The surface that the binder covered on RaiA, a ribosome-associated translation inhibitor from a Bacteroidota bacterium, brought together a loop leading into a strand, a second loop nearby and the end of the C-terminal helix. It offered aromatic and aliphatic side chains, exposed backbone and some positive charge.

Target sequence: MRYEIHAGNVKVSSAFTGYVEDRMQRLLSDFAFIVSSDLYLHELGTKSPAHQVRFRVQVPGETLVVEERGNNFQEAFDAALSAMRRQLTRYKETIRS

The starting design, a helical minibinder of 64 residues: QPPLAASREAGRRFKEEYLPVYVRRGAVPAELARRAARLILELGGRGASEREIWKVFFRVYLDR

Computed backbone of the complex, before any changes:
């Protein structure tokens, strides 16, 4: 398993951590070329949506980064995961061609 | 085309930084690790860029 969650002072539930673990294992299975991944969790002092997930993925030759917001961390993470899957698919197509 | 020294360094970096991750995670079978390392260094020694090394490596070991 090759990812880290960086929450700083933000408190996250074990339910959220288990949710992320499950999805990250699937992501690494689908994109075996991922070298490392980092999730950064922030609570913003702005109006809704106030929860931000920044998702950084290292692949050979590039660092892929997405940033999404949601009304809770799961919503923000789901959006970030979806956006990252699109970037990883595009990266994979680039190295295949 | 990159200078030969840069290509050799790219080969070394791929072999030292990326390959161990793939082997440890099981994406490259451990019994094939030396063969994979040899391919990477051979490509670097021939002047292949990091991108070219990655494309060949991906096709041989990681594409499905």
């Amino acid at each position: 398993m090759r990812y880290e969650i960086h929450a700083g002072n933000v408190k996250v539930s074990s339910a959220f951590t288990g949710y992320v673990e499950d999805r990250m294992q699937r992501l690494l299975s689908d994109f075996a070329f991922i070298v490392s991944s980092d999730l950064y969790l922030h609570e913003l002092g702005t109006k809704s949506p106030a929860h931000q997930v920044r998702f950084r993925v290292q692949v050979p030759g590039e660092t892929l980064v997405v940033e999404e917001r949601g009304n809770n961390f799961q919503e923000a993470f789901d959006a970030a995961l979806s956006a990252m899957r699109r970037q990883l698919t595009r990266y994979k197509e680039t190295i295949r061609s | 085309q990159p200078p030969l020294a840069a290509s050799r360094e790219a080969g070394r970096r791929f072999k030292e930084e990326y390959l161990p991750v793939y082997v440890r995670r099981g994406a490259v079978p451990a019994e094939l690790a030396r063969r994979a390392a040899r391919l990477i260094l051979e490509l670097g020694g021939r002047g292949a860029s990091e991108r070219e090394i990655w494309k060949v490596f991906f096709r041989v070991y990681l594409d499905r």

All structures and binding outcomes described here came from computation, and none was measured.

From the binder's first helix, Tyr18 lay against the target's Val35 and Pro60, and Val21 against Val35. Binder Tyr22 rested on target Phe33 and hydrogen-bonded to its backbone, while binder Arg25 bonded to the backbone of target Ala32 and Ile34. The third helix brought Trp54, Lys55, Phe58 and Leu62 onto a patch formed by the target's Phe33, Pro60, Tyr91, Lys92, Ile95 and Arg96, and binder Asp63 made a salt bridge with Arg96. Each mutant was built on the running best, initially this design, and was set aside unless it improved on it.

Carrying Y22R+R51K, the binder was predicted to attach far less firmly, and no reliable bound structure emerged. Binder Arg51 had only grazed target Thr94, and lysine kept its charge. The likelier culprit was Y22R, which replaced a ring lying on target Phe33 with a flexible, charged chain, although the pairing left that unproven.

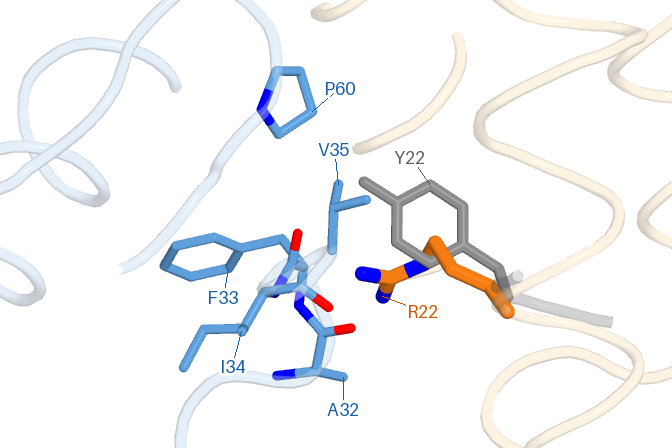
Y22R, overlaid on the earlier pose near target Phe33, Val35 and Pro60, with the old side chain gray, the new one orange and target residues blue. Throughout, dashed lines are the polar contacts of just the one model drawn; the discussion ignores those that don't recur across predictions.

R25W+A27L+D63E was a predicted regression, and its placement on the target was uncertain. Tryptophan lacked the guanidinium group with which Arg25 had reached the target's backbone, leucine added bulk where Ala27 had brushed target Ala32, and glutamate lengthened the partner of target Arg96. Any of these could have contributed.

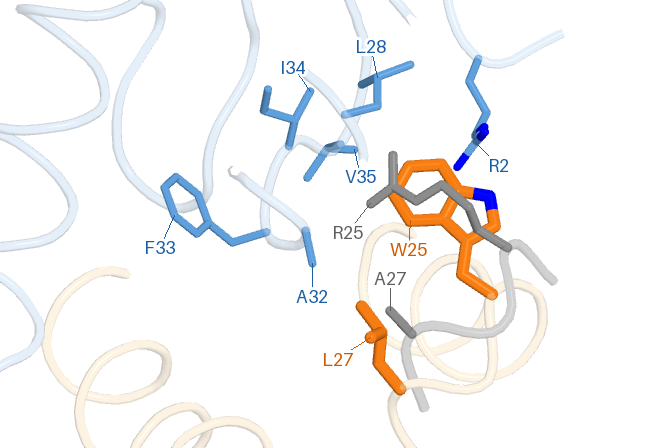
R25W and A27L, with target Arg2, Leu28 and Ala32 through Val35.

With Y18H+R51Q, computed binding weakened. Neither new residue kept steady contact with the target, and an added hydrogen bond from binder Arg25 to the backbone of target Val35 did not make up the difference. Histidine, smaller and more polar than tyrosine, probably made a poorer cover for the target's nonpolar Val35 and Pro60, though R51Q may have shared the blame.

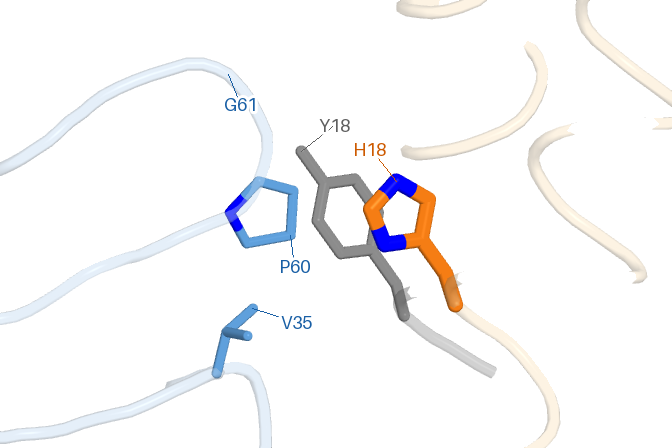
Y18H beside target Val35, Pro60 and Gly61.

Introducing F58W lowered the predicted affinity. The tryptophan met the same target residues as the phenylalanine had, Phe33, Lys92, Ile95 and Arg96, so the contacts alone did not explain the loss. Perhaps the larger indole sat less comfortably in a space that suited a single ring.

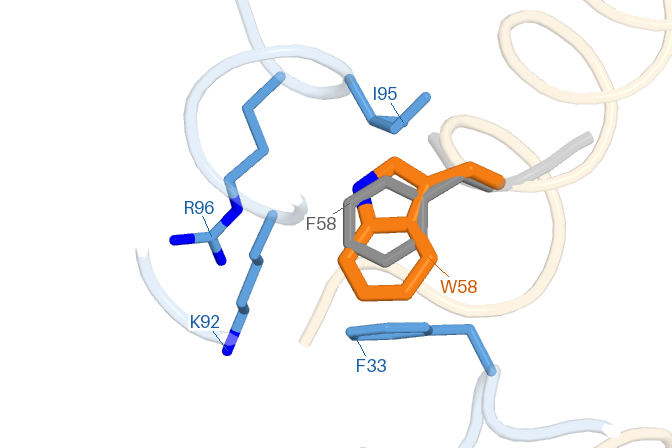
F58W among target Phe33, Lys92, Ile95 and Arg96.

As a result of Y22L+W54L+F58M, much of the predicted affinity was lost, along with any well-defined binding mode. All three original rings had touched target Phe33, and Trp54 had also met Pro60, Tyr91 and Ile95 and hydrogen-bonded to Tyr91. The replacements were still hydrophobic, which suggested that flat shape, size or hydrogen bonding mattered somewhere in this group.

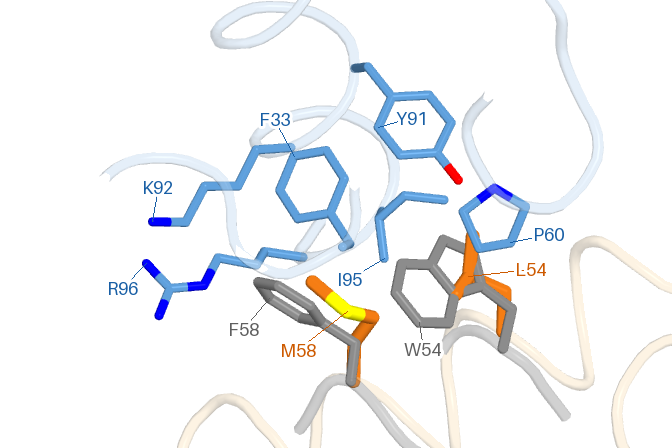
W54L and F58M, with target Phe33, Pro60, Tyr91, Lys92, Ile95 and Arg96.

With G11A, the binder was expected to hold the target far more firmly, and this mutant became the running best. Position 11, in the first helix, had no steady contact with the target before or after, but binder Lys55 gained a hydrogen bond to the backbone of target Ser97. Alanine favors a helix much more than glycine does, so I would infer that it steadied the fold presenting the binding residues.

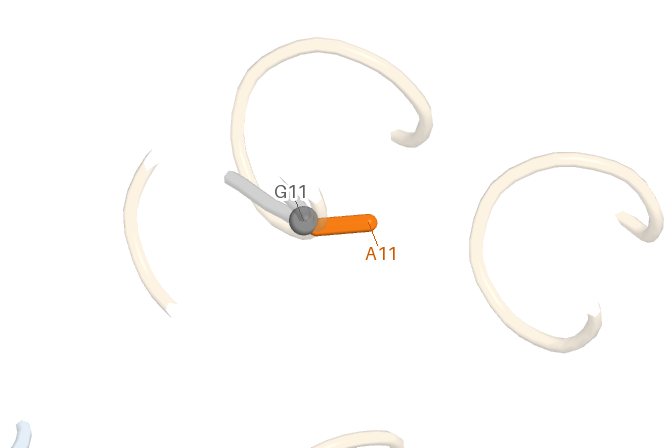
G11A, with no target residue near enough to be drawn.

W54E marked a large predicted step back from the new running best, and the binder could not be placed with confidence. Here a single mutation isolated the importance of Trp54. Its indole had lain against the target's Phe33, Pro60, Tyr91 and Ile95 and supplied a hydrogen bond to Tyr91. Glutamate would have left much of that surface uncovered and put a charge in nonpolar surroundings.

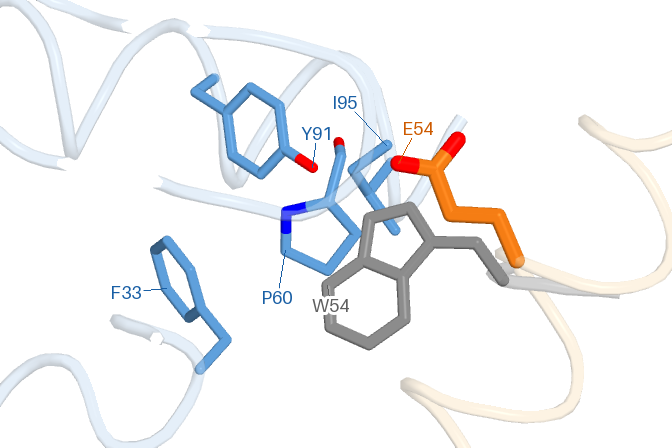
W54E, overlaid on the earlier pose beside target Phe33, Pro60, Tyr91 and Ile95.

For R51F, the prediction was weaker binding. Binder Arg51 had lightly touched target Thr94 and Ile95, whereas the phenylalanine found no lasting partner. The ring apparently gained nothing at this edge of the interface, though such faint contacts only partly accounted for the decline.

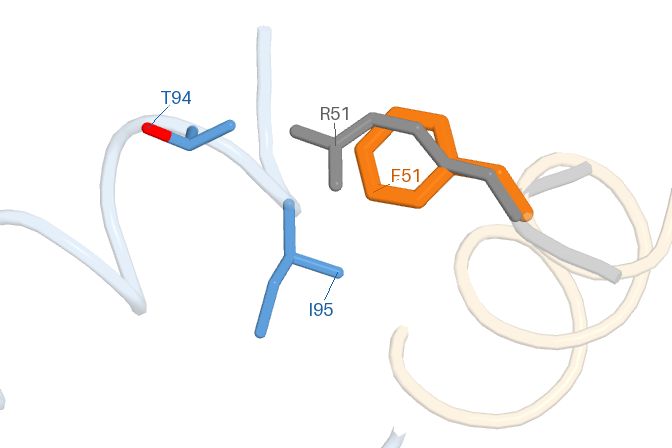
R51F near target Thr94 and Ile95.

Introducing Y22E+W54H+D63Y sharply lowered the modelled affinity and left no trustworthy complex. The mutant put a carboxylate where Tyr22 had covered target Phe33, shrank Trp54 to a small polar ring and removed the charge that paired with target Arg96. Trouble at position 54 would fit the W54E result, but the separate effects could not be untangled.

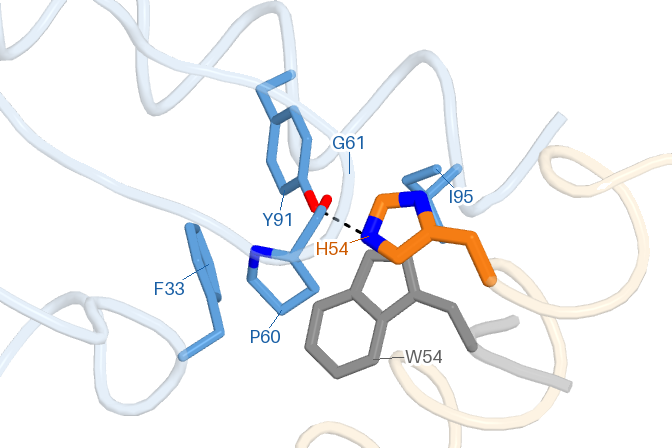
W54H with target Phe33, Pro60, Gly61, Tyr91 and Ile95.

Y18I+R64H cost the binder predicted affinity. Isoleucine did not keep the tyrosine's contact with target Val35 and Pro60. The backbone of binder Arg64 had by now been hydrogen-bonding to target Lys92 and Arg96, but His64 merely skimmed Arg96. Binder Val21 also came off target Val35, and binder Phe58 off Arg96, suggesting that both ends of the interface had loosened.

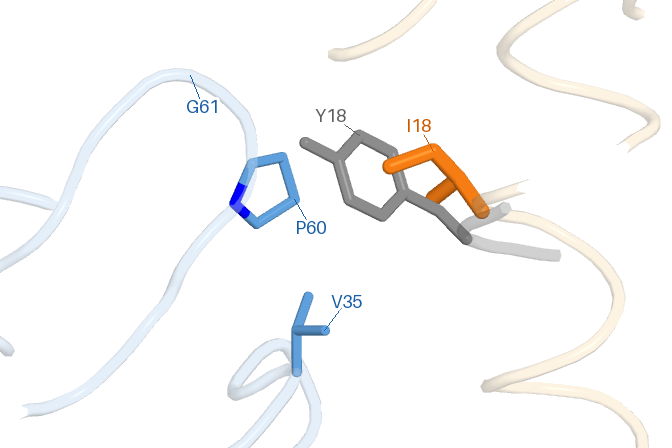
Y18I beside target Val35, Pro60 and Gly61.

Carrying L32E+A48M, the binder was predicted to attach more firmly, and both mutations joined G11A in the running best. Neither position 32, in the second helix, nor position 48, in a loop, made steady contact with the target in either form. Glutamate may have suited the binder's surface, or methionine its internal packing, but the contacts offered no explanation and neither could be credited alone.

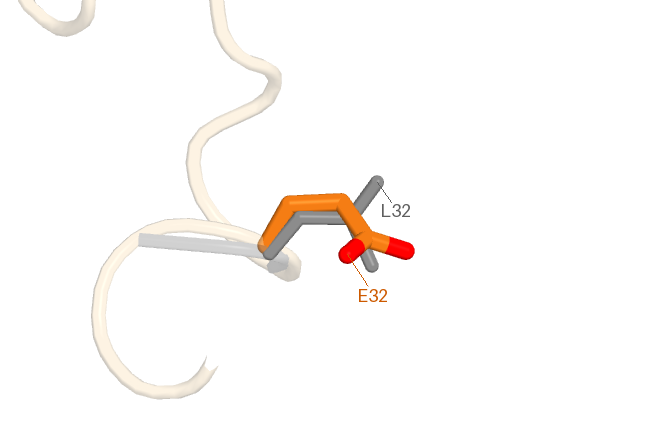
L32E, with no target residue within drawing range.

Y22T+K55R fell far behind the running best in predicted binding, with no convincing position on the target. Threonine was probably too short to cover target Phe33 and reach its backbone as Tyr22 had. Arginine kept the charge of Lys55, which had lain along target Ile95 and bonded to the backbone of Ser97, so it looked the milder change.

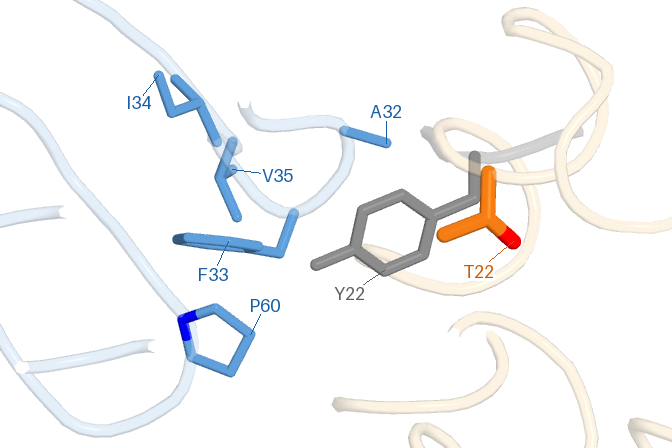
Y22T with target Ala32 through Val35 and Pro60.

E31S left computed binding about where it was. Neither glutamate nor serine at this position in the second helix engaged the target, and the charge seemed dispensable. The running best kept Glu31.

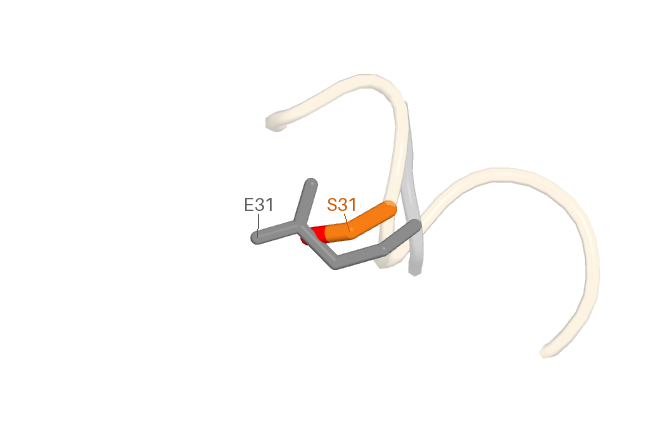
E31S, with no target residue close enough to appear.

Introducing P3S roughly preserved the predicted affinity, and the mutation was not kept. The position lay at the start of the first helix, where proline is easily accommodated, and neither residue had a steady partner on the target.

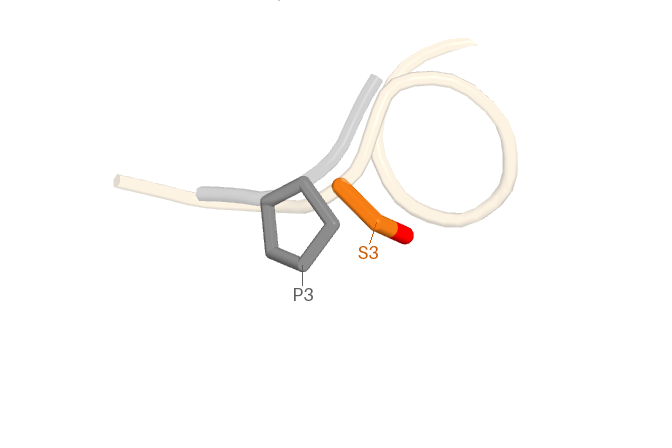
P3S, with no target residue nearby to draw.

With P3S+E31S+R34E, predicted affinity was neither appreciably gained nor lost. None of the three binder positions held a contact with the target, and even the charge reversal at position 34 made no evident difference in this combination.

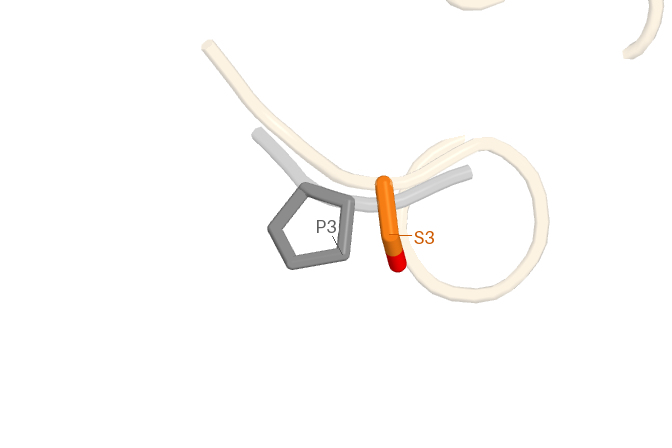
P3S in the triple mutant, with no target residue in range.

Carrying R25W+R51I, the binder was expected to attach about as firmly as the running best, which stayed in place. Binder Arg25 had been bonding to the backbone of target Ile34 and Val35 while pressing against the like-charged target Arg2. Tryptophan gave up those bonds but still lay against Arg2, so relief of repulsion may have offset the loss. Binder Ile51 just brushed target Ile95. R25W was thus tolerable in this setting, and may not have been the problem in R25W+A27L+D63E.

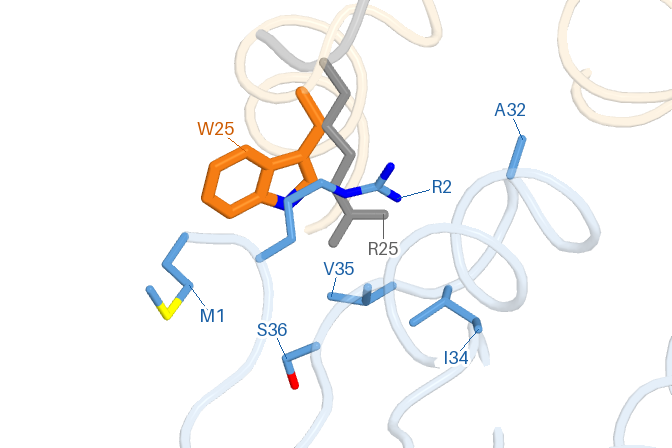
R25W with target Met1, Arg2, Ala32, Ile34, Val35 and Ser36.

F14L+K15N+K55R was a setback in predicted binding. Binder Arg55 kept the contact with target Ile95 and the bond to the Ser97 backbone, and added a bond to the backbone of Ile95. Positions 14 and 15 had no steady target contacts, so the loss may have come from within the first helix, where leucine could have altered packing and asparagine is a poor helix former. That arginine could make these contacts also pointed to Y22T as the main problem in Y22T+K55R.

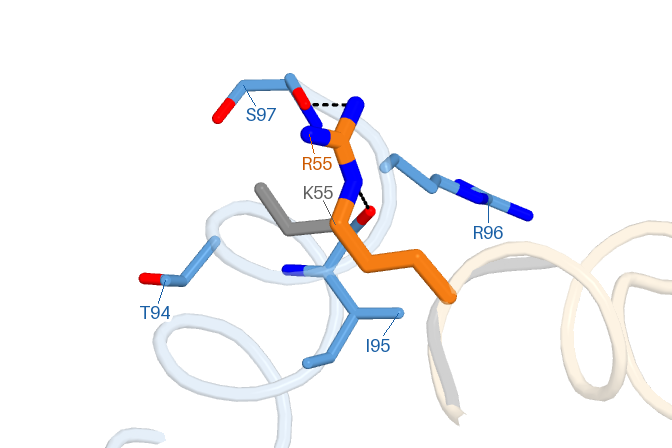
K55R beside target Thr94, Ile95, Arg96 and Ser97.

For P20A+Y22W+E31S, the prediction was improved binding, and all three mutations entered the running best. Binder Trp22 retained the tyrosine's contact with target Phe33 and the hydrogen bond to its backbone, and the larger ring also reached target Pro60. Binder Ala20 and Ser31 stayed clear of the target, but removing a proline from within the first helix could have made it more regular. Since E31S alone had been neutral, Y22W and P20A were the likelier contributors, in unknown shares.

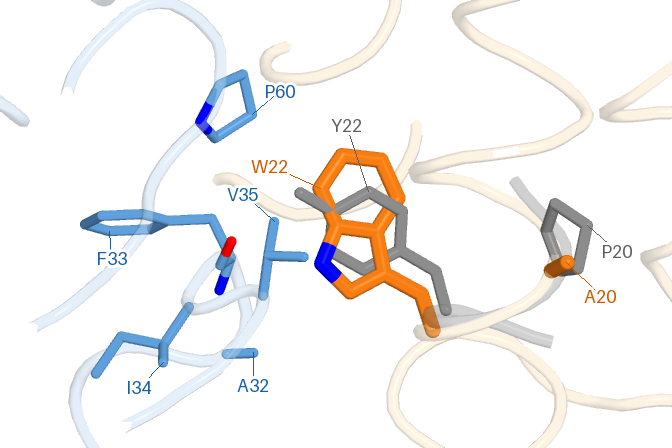
Y22W and P20A, with target Ala32 through Val35 and Pro60.

As a result of R51L+F58E, predicted affinity fell steeply. Binder Glu58 formed a salt bridge with target Arg96 and still touched Ile95, but lost the ring's contacts with Phe33 and Lys92. Binder Leu51 made no steady contact, and the backbone bond from binder Arg64 to target Lys92 disappeared. The ion pair was probably a poor exchange for the aromatic packing, although R51L was not tested alone.

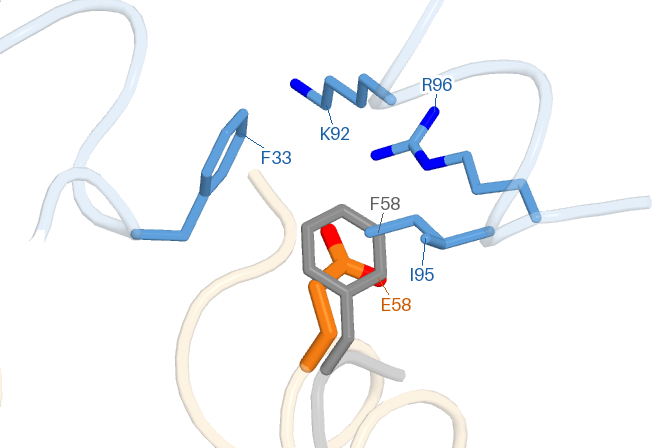
F58E among target Phe33, Lys92, Ile95 and Arg96.

The best design overall carried G11A+P20A+Y22W+E31S+L32E+A48M. It was predicted to bind far better than the starting design, and its interface was modelled with confidence.

Final sequence: QPPLAASREAARRFKEEYLAVWVRRGAVPASEARRAARLILELGGRGMSEREIWKVFFRVYLDR

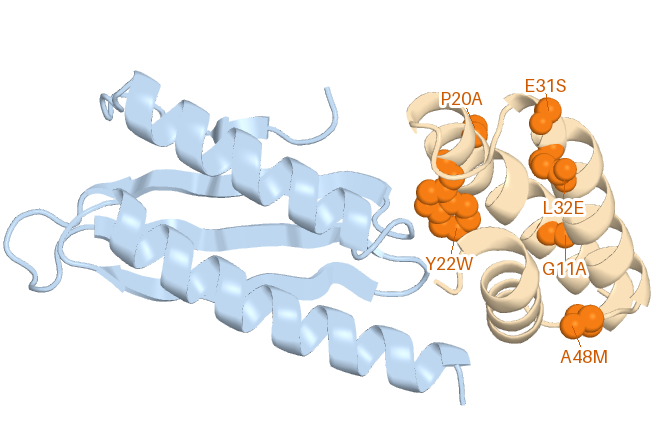
The whole final complex, with the target pale blue, the binder pale orange and the side chains that differ from the start as orange spheres.

What the predictions favored against this target was a set of aromatic rings around its Phe33, extending to Pro60 and Ile95. On the binder, that meant tryptophan at 54, hydrogen-bonded to target Tyr91, phenylalanine at 58, where even tryptophan did worse, and tyrosine or tryptophan at 22, able both to cover Phe33 and to bond to its backbone. Binder Tyr18 and Val21 covered target Val35, and Leu62 added nonpolar contact with Phe33. Every mutant that put a charged, small or aliphatic residue at 22, 54 or 58 fared far worse, and those that shrank Tyr18 also lost ground, though most carried other mutations too.

Around the rim, the favored design used binder Lys55 to reach the backbone of target Ser97, Asp63 to pair with Arg96, and the backbone of Arg64 to bond to Lys92. Binder Arg25 bonded to the backbone of target Ala32 and Ile34 but appeared replaceable, and no mutant with a more hydrophobic residue at 51 brought a gain. Away from the interface, the predictions favored alanine over glycine at 11, and possibly over proline at 20, which argued for keeping the aromatic contacts and avoiding helix breakers in the scaffold that held them.